Client: The target is a TerB family tellurite resistance protein from Bacteroidales.

Target sequence: MKVNLNDYFKDFDGQPLRINNEPQIVGHIVAQCLFNGTSIRPSGNQQTDTDKKLRAYRLCMQIMDAEGEIDITAEDAVLIKEAVSGLTPGCYSQVVKLIER

Starting nanobody, numbered sequentially along its chain: EVQVVESGGGLVQPGGSLRLSCAASGFTSPFSERLLAWYRQAPGNQHERVAIISSGGSADYRDSVKGRFTISRDNAKNTGYLQMNSLKSEDTAVYYCATPRGLRGYLREDLQYWGQGTQVTVSS

Structure prediction before any mutation:
Amino acid sequence: MKVNLNDYFKDFDGQPLRINNEPQIVGHIVAQCLFNGTSIRPSGNQQTDTDKKLRAYRLCMQIMDAEGEIDITAEDAVLIKEAVSGLTPGCYSQVVKLIER
Amino acid sequence: EVQVVESGGGLVQPGGSLRLSCAASGFTSPFSERLLAWYRQAPGNQHERVAIISSGGSADYRDSVKGRFTISRDNAKNTGYLQMNSLKSEDTAVYYCATPRGLRGYLREDLQYWGQGTQVTVSS
């Protein structure tokens, strides 16, 4: 599936979400969530968890290097949703809307 | 080769208006999928971003130009615009169009495609 993450998160009023007076790009936040992995739950299987870390890193790099749309698998979309599950309801939902199309 | 080319600069009186254009070409991905920004540099100063527009058309502005400048894009023409109204002497600068090379380039000036700049002079 193809997804473009080069848009801003929107705040409650529909304006670009700002942190430290800087608008936040969806792809940047998704990539950070994949890289840090704080919301990615271990399965308890060592090989599966190791593979998942490598997939998260590869996907993070793909997002950060993208000059436009990226082509992601269904497994990538599931991993992104898990990685961003710690975001606010508004930011989480905005990511899900982009990747479920 | 990736190119962005600015035009529309000139000499204008305080309170006047100008519209800058940024023609983009040579990208492997469509222009419509890219972020586009306008920067300016006055003599002795660093580059400062004055406006940026996302792929979805959402814009963000430097506080000093908010309400006076409007960034826009025409994706069918691969062109971005900066409408500058109520110009002040402080707006005198070379204006540059830029687009990030990947999302890494959003925060890094050395990871962007830059134009050559167009001079804007606001003087009585």
């Amino acid at each position: 599936m193809k997804v473009n993450l080069n848009d801003y998160f929107k705040d409650f009023d529909g304006q670009p979400l700002r942190i430290n007076n800087e608008p936040q790009i969806v792809g940047h936040i998704v990539a950070q969530c994949l890289f840090n992995g704080t919301s990615i739950r271990p399965s308890g299987n060592q090989q599966t968890d190791t593979d998942k870390k490598l997939r998260a890193y590869r996907l993070c790099m793909q997002i950060m290097d993208a000059e436009g749309e990226i082509d992601i698998t269904a497994e990538d979309a599931v991993l992104i949703k898990e990685a961003v599950s710690g975001l606010t309801p508004g930011c989480y939902s905005q990511v899900v809307k982009l990747i479920e199309r | 080769e990736v190119q962005v080319v600015e035009s529309g600069g000139g000499l204008v009186q305080p309170g006047g208006s100008l519209r800058l254009s940024c023609a983009a070409s040579g990208f492997t991905s469509p222009f419509s999928e890219r972020l586009l920004a306008w920067y300016r540099q006055a003599p002795g100063n660093q580059h400062e971003r004055v406006a940026i527009i996302s792929s979805g058309g959402s814009a963000d502005y430097r506080d000093s130009v908010k309400g006076r400048f409007t960034i826009s894009r025409d994706n069918a023409k691969n062109t971005g615009y900066l409408q500058m109204n109520s110009l002040k002497s402080e707006d005198t600068a070379v204006y540059y169009c830029a687009t990030p090379r990947g999302l890494r380039g959003y925060l890094r000036e050395d990871l962007q495609y830059w134009g050559q700049g167009t001079q804007v002079t606001v003087s009585s």

Consultant: All structures and binding outcomes here are computed predictions, not measurements.

Client: The first mutation is S55D in CDR2, where serine hydrogen-bonds to target Asn4 and Asn6. True or false: it is predicted to outperform the starting design.

Consultant: False, it should underperform. Asp55 keeps the Asn4 bond but loses those to Asn6 and sits near target Asp7. Its added size or negative charge may be unwelcome.

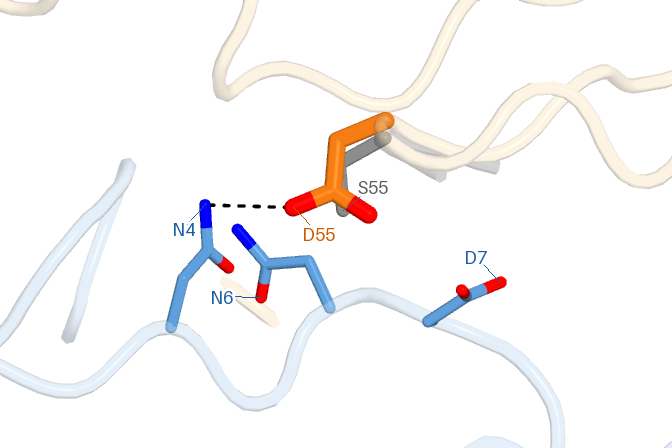
S55D beside target Asn4, Asn6 and Asp7, with the old side chain gray, the new one orange and target residues blue. In every panel, a dashed line is a polar contact in that particular model; the description keeps to bonds found in a majority of the models.

Client: R101P replaces a CDR3 arginine that only grazes target Glu67. Does predicted affinity rise or fall?

Consultant: It falls. Proline is just as peripheral, but hydrogen bonds from binder Leu103 to target Ala66 and binder Tyr113 to Glu67 disappear. Its rigid backbone may reshape the loop.

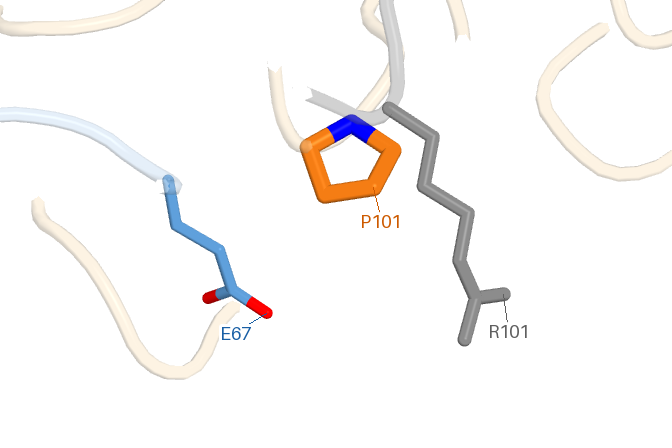
R101P with target Glu67.

Client: In CDR2, Ser54 hydrogen-bonds to target Asp7 and rests against Asp7 and Tyr8. Is the predicted effect of S54D positive, negative or null?

Consultant: Positive, so S54D is carried forward. Asp54 forms a salt bridge with target Lys10 and bonds to the Tyr8 backbone, while binder Ser55 gains bonds to Asp7. These probably outweigh the repulsion between Asp54 and Asp7.

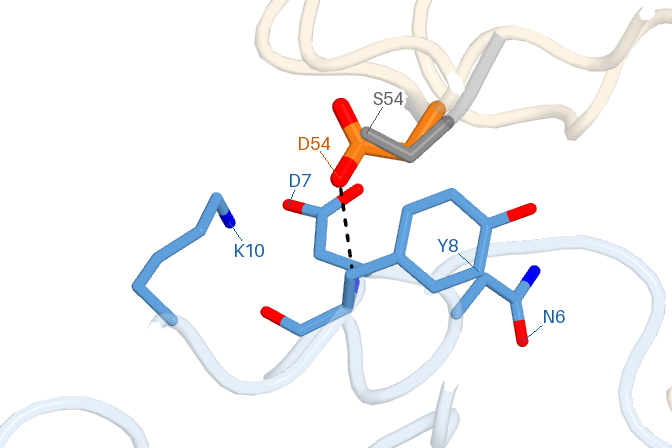
S54D with target Asn6, Asp7, Tyr8 and Lys10.

Client: Leu103 in CDR3 contacts target Asn6, Ile25, Gly27, Ile63 and Met64, and pairs backbones with Met64 and Ala66. True or false: L103P should beat the best design so far.

Consultant: False, it is predicted to bind far worse. Proline keeps much of the packing but loses the backbone bonds, and binder Arg104 loses its Met64 backbone bond and its salt bridge to target Asp65. Being rigid and lacking an amide hydrogen, proline probably disrupts this stretch.

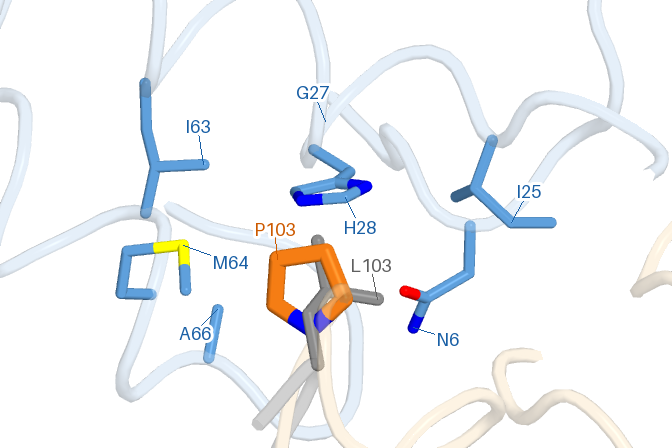
L103P with target Ile25, Gly27, His28, Ile63, Met64 and Ala66.

Client: L103I changes that same leucine, together with L107F at a CDR3 position without lasting target contact. Is the pair expected to gain or lose affinity?

Consultant: To gain, and both mutations are kept. Ile103 occupies much the same largely hydrophobic patch, and both it and Phe107 lie against target His28. A snugger fit there may explain the gain, though neither mutation can be credited alone.

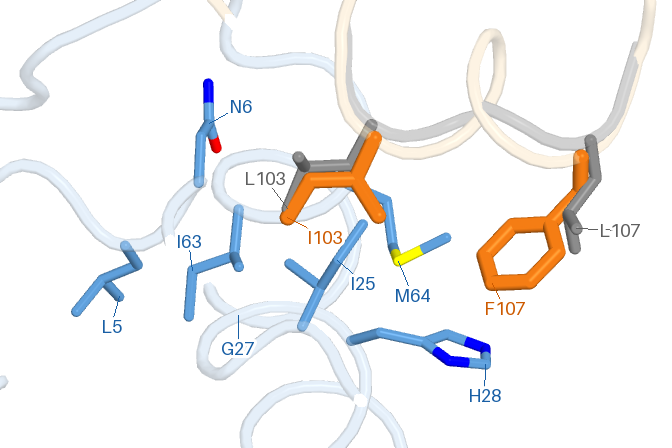
L103I and L107F with target Ile25, Gly27, His28, Ile63 and Met64.

Client: Binder Ser55 now hydrogen-bonds to target Asn4 and Asp7. Is the modelled effect of S55M positive, negative or null?

Consultant: Strongly negative. No reliable binding arrangement emerges, so there are no contacts to interpret. Methionine may simply be too long for this spot.

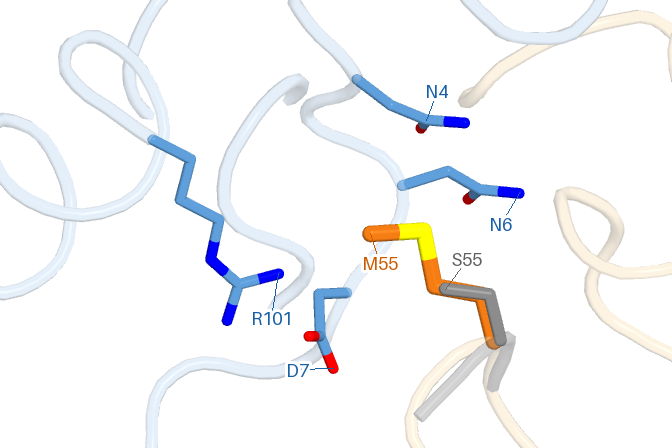
S55M with target Asn4, Asn6 and Asp7.

Client: Y113K replaces a CDR3 tyrosine that now just brushes target Glu67. True or false: predicted binding improves.

Consultant: False, it weakens. Lysine finds no steady partner despite the nearby glutamate, and binder Arg104 stops packing against target Asp65. The contacts explain little; tyrosine may help support the loop.

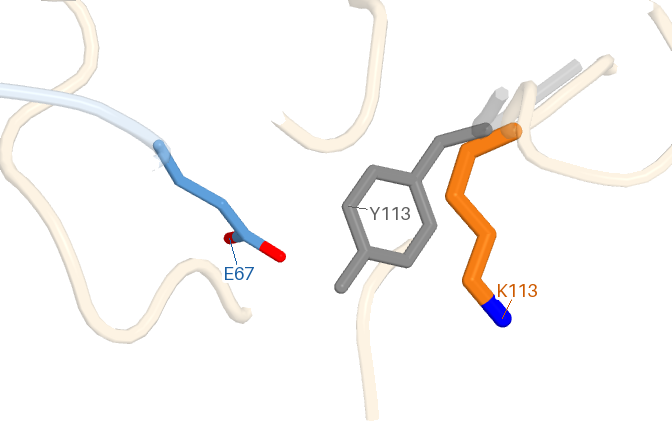
Y113K with target Glu67.

Client: Asp60 in CDR2 forms a salt bridge with target Arg18 and touches Pro23. Does D60W lose or gain predicted affinity?

Consultant: It loses a great deal. Tryptophan lies against both residues but cannot pair with the arginine's charge, and binder Lys66 ends up near Arg18, positive beside positive. Packing seems a poor substitute for the salt bridge.

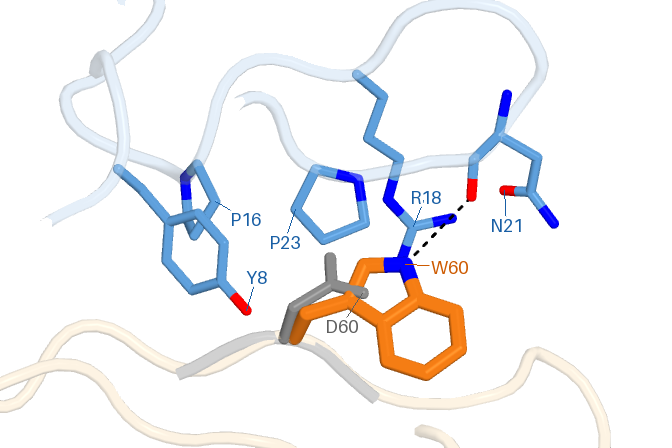
D60W with target Tyr8, Pro16, Arg18, Asn21 and Pro23.

Client: Binder Ile103 nestles among target Ile25, Gly27, His28, Ile63 and Met64. Is the computed effect of I103Y positive, negative or null?

Consultant: Strongly negative. Tyrosine gains hydrogen bonds to the backbone of target Leu5 and Gly68, but leaves Ile25 and His28. The new polar contacts apparently cannot replace isoleucine's fit.

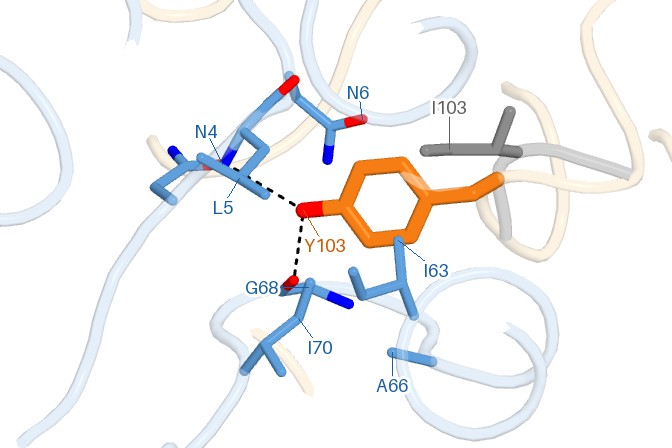
I103Y with target Leu5, Asn6, Ile63, Ala66 and Gly68.

Client: A59D alters a CDR2 alanine in faint contact with target Pro16. True or false: it should outperform the best design so far.

Consultant: False, it is predicted to underperform. Aspartate adds no contact, while target Arg18 loses its hydrogen bond with the backbone of binder Tyr61 and its salt bridge with binder Asp63. The mutation probably unsettles its neighbours.

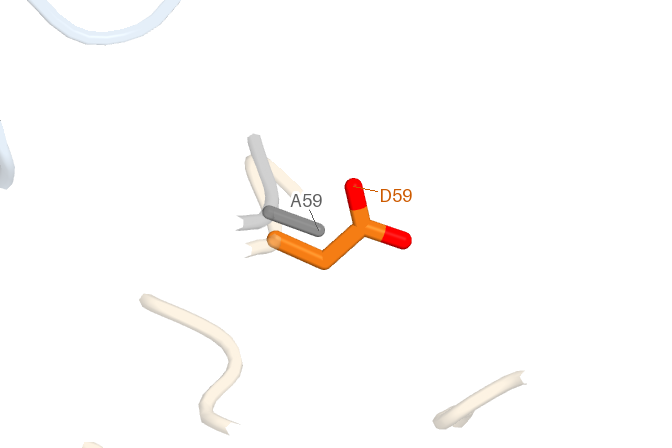
A59D, with no target residue close enough to draw.

Client: D60V and I103F together replace the binder aspartate paired with target Arg18 and the isoleucine beside target Ile25 and Met64. Does expected affinity rise or fall?

Consultant: It falls sharply. Val60 touches target Tyr8, Pro16 and Pro23, but Arg18 loses its bonds to binder positions 60, 61 and 63. Phe103 keeps most packing but loses target Ile63 and the Met64 backbone bond. Either change could be responsible.

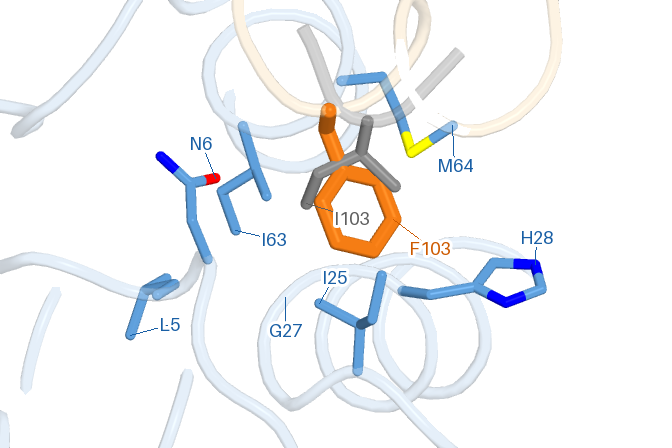
I103F with target Ile25, Gly27, His28, Ile63 and Met64.

Client: Tyr106 in CDR3 hydrogen-bonds to target Tyr8 and leans on Tyr8 and Ile25. Is the predicted effect of Y106G positive, negative or null?

Consultant: Strongly negative. Glycine hardly reaches Ile25 and leaves Tyr8 altogether, and binder Ile103 also loses Ile25. The tyrosine probably both grips the target and organizes nearby contacts.

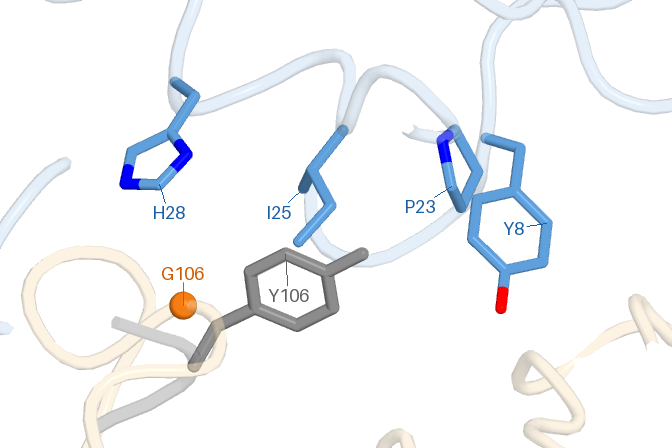
Y106G with target Tyr8, Pro23, Ile25 and His28.

Client: Q112Y changes a CDR3 glutamine with no persistent target contact. True or false: it is predicted to beat the best design so far.

Consultant: True, and it is carried forward. Tyr112 makes no steady contact either, and binder Ile103 even loses its backbone bond to target Met64. The contacts do not explain the gain; an effect on loop shape is one possibility.

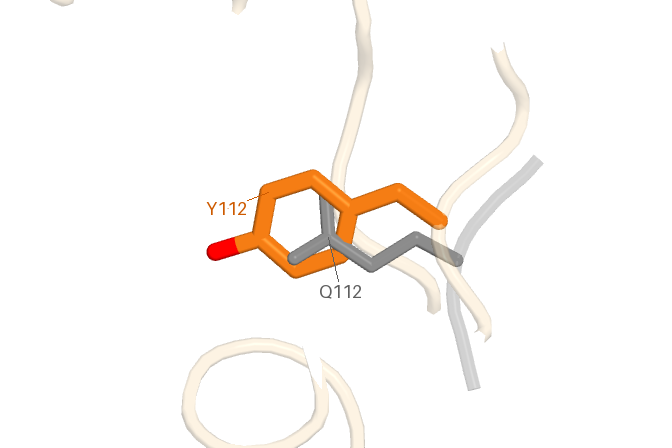
Q112Y, with no target residue close enough to draw.

Client: S55A removes the binder hydroxyl that bonds to target Asn4 and Asp7. Is predicted affinity gained or lost?

Consultant: Neither, it is about the same, so serine stays. Alanine retains the backbone bond to Asp7, and binder Gly56 adds another. Given the aspartate and methionine results, small size seems to matter more than the hydroxyl.

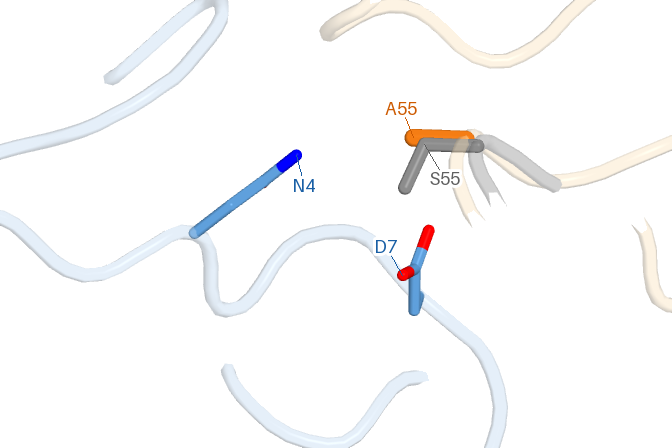
S55A with target Asn4 and Asp7.

Client: S55E changes that serine, and D60I replaces the binder aspartate contacting target Pro16, Arg18 and Pro23. Is their modelled effect positive, negative or null?

Consultant: Strongly negative. Glu55 bonds to target Asn4 but puts negative charge near Asp7. Ile60 meets target Tyr8 and both prolines, without the Arg18 salt bridge. Both changes resemble earlier losses, but their shares cannot be separated.

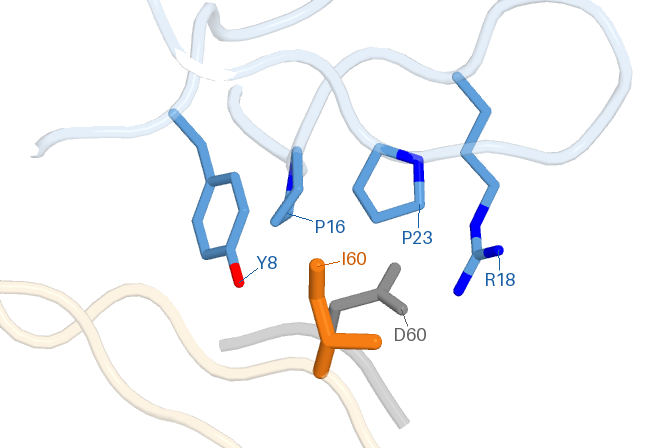
D60I with target Tyr8, Pro16, Arg18 and Pro23.

Client: In CDR3, Gly102 skims target Ala66 and Glu67, while Phe107 rests on target His28. True or false: G102K with F107H improves predicted binding.

Consultant: False, the design does far worse. Lys102 lies against target Asp65 and Glu67 without forming a salt bridge, and His107 lets go of His28. Losing glycine's flexibility, phenylalanine's packing or both may be the cause.

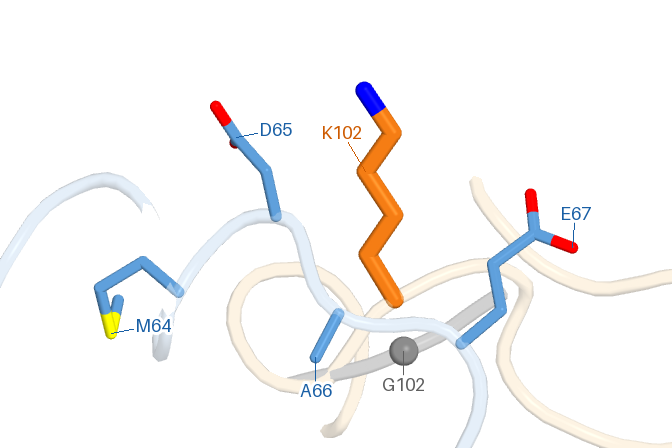
G102K with target Met64, Asp65, Ala66 and Glu67.

Client: Y106F removes only the hydroxyl of the binder tyrosine that contacts target Tyr8 and Ile25. Does computed affinity rise or fall?

Consultant: It falls steeply. Phenylalanine still meets Ile25 but loses both the hydrogen bond and the packing with Tyr8. Together with Y106G, this suggests that the hydroxyl holds the ring in place.

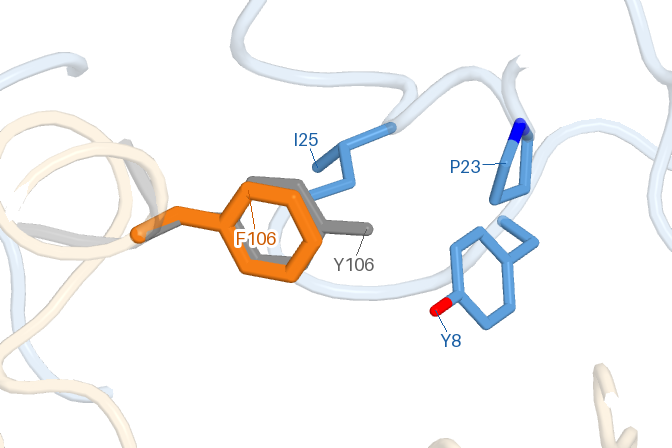
Y106F with target Tyr8, Pro23 and Ile25.

Client: Binder Ile103 currently touches target Leu5, Asn6, Ile25, Gly27, His28, Ile63 and Met64. Is the expected effect of I103W positive, negative or null?

Consultant: Negative. Tryptophan reaches target Ala31 and bonds to the Ile63 backbone, but gives up Leu5 and Asn6. As with tyrosine, a flat ring seems to suit this patch less well than a branched aliphatic chain.

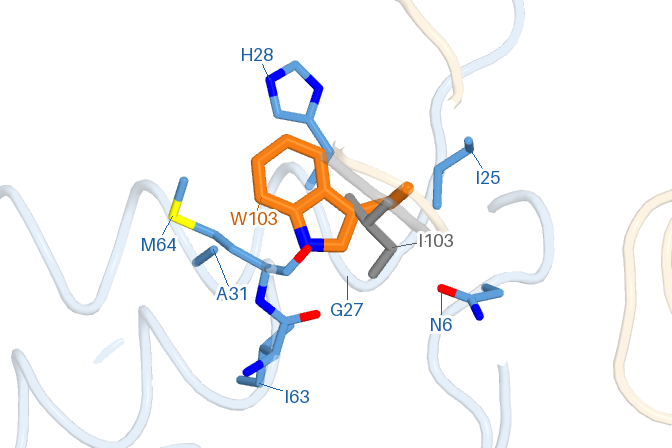
I103W with target Asn6, Ile25, His28, Ala31, Ile63 and Met64.

Client: Ser29 in CDR1 sits against target Glu67 and hydrogen-bonds to its backbone. True or false: S29N should outperform the best design so far.

Consultant: False, the predictions are roughly tied, so serine stays. Asparagine makes the same contacts, suggesting that either small polar residue serves.

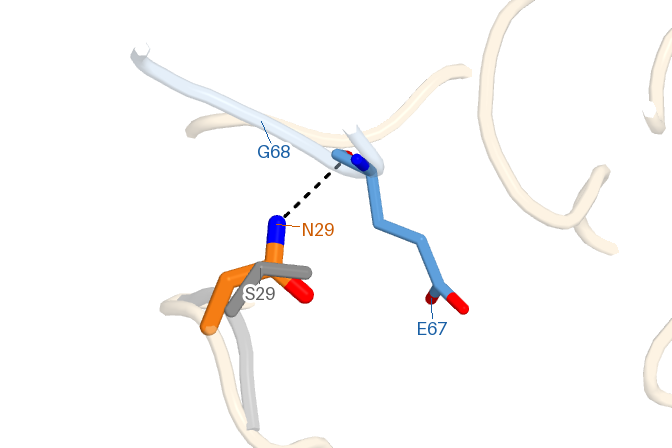
S29N with target Glu67 and Gly68.

Client: Which design comes out best overall?

Consultant: The one carrying S54D, L103I, L107F and Q112Y. It is predicted to bind far better than the starting nanobody, with a confidently modelled interface.

Its sequence: EVQVVESGGGLVQPGGSLRLSCAASGFTSPFSERLLAWYRQAPGNQHERVAIIDSGGSADYRDSVKGRFTISRDNAKNTGYLQMNSLKSEDTAVYYCATPRGIRGYFREDLYYWGQGTQVTVSS

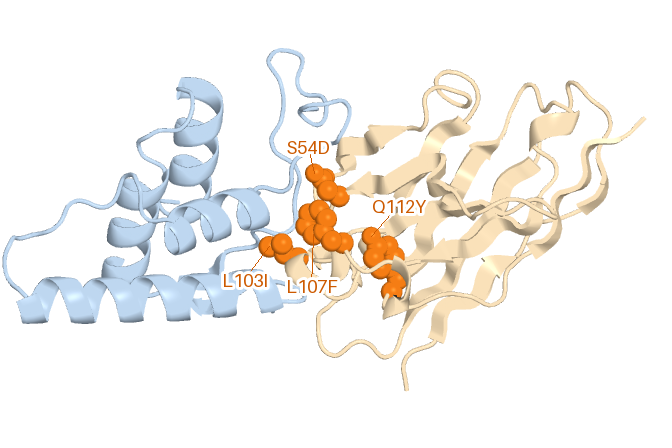
The final complex, with the target pale blue, the binder pale orange and side chains that differ from the start as orange spheres.

Client: What does this target want from a binder?

Consultant: In CDR2, the predictions favor acidic residues facing the target's positive charges: Asp54 for Lys10, and Asp60, supported by framework Asp63, for Arg18. Binder position 55 does best small, as serine or alanine.

In CDR3, they favor a branched aliphatic residue at 103 against target Ile25, Ile63 and Met64, and tyrosine with its hydroxyl at 106 against target Tyr8. The best design also pairs Arg104 with target Asp65 and Phe107 with target His28, though neither contribution is isolated. Tyr112 helps without a steady contact.

The predictions disfavor proline at binder positions 101 and 103, aromatic rings at 103, larger or acidic residues at 55, aspartate at 59, lysine at 113, and trading the salt bridge at 60 for hydrophobic packing.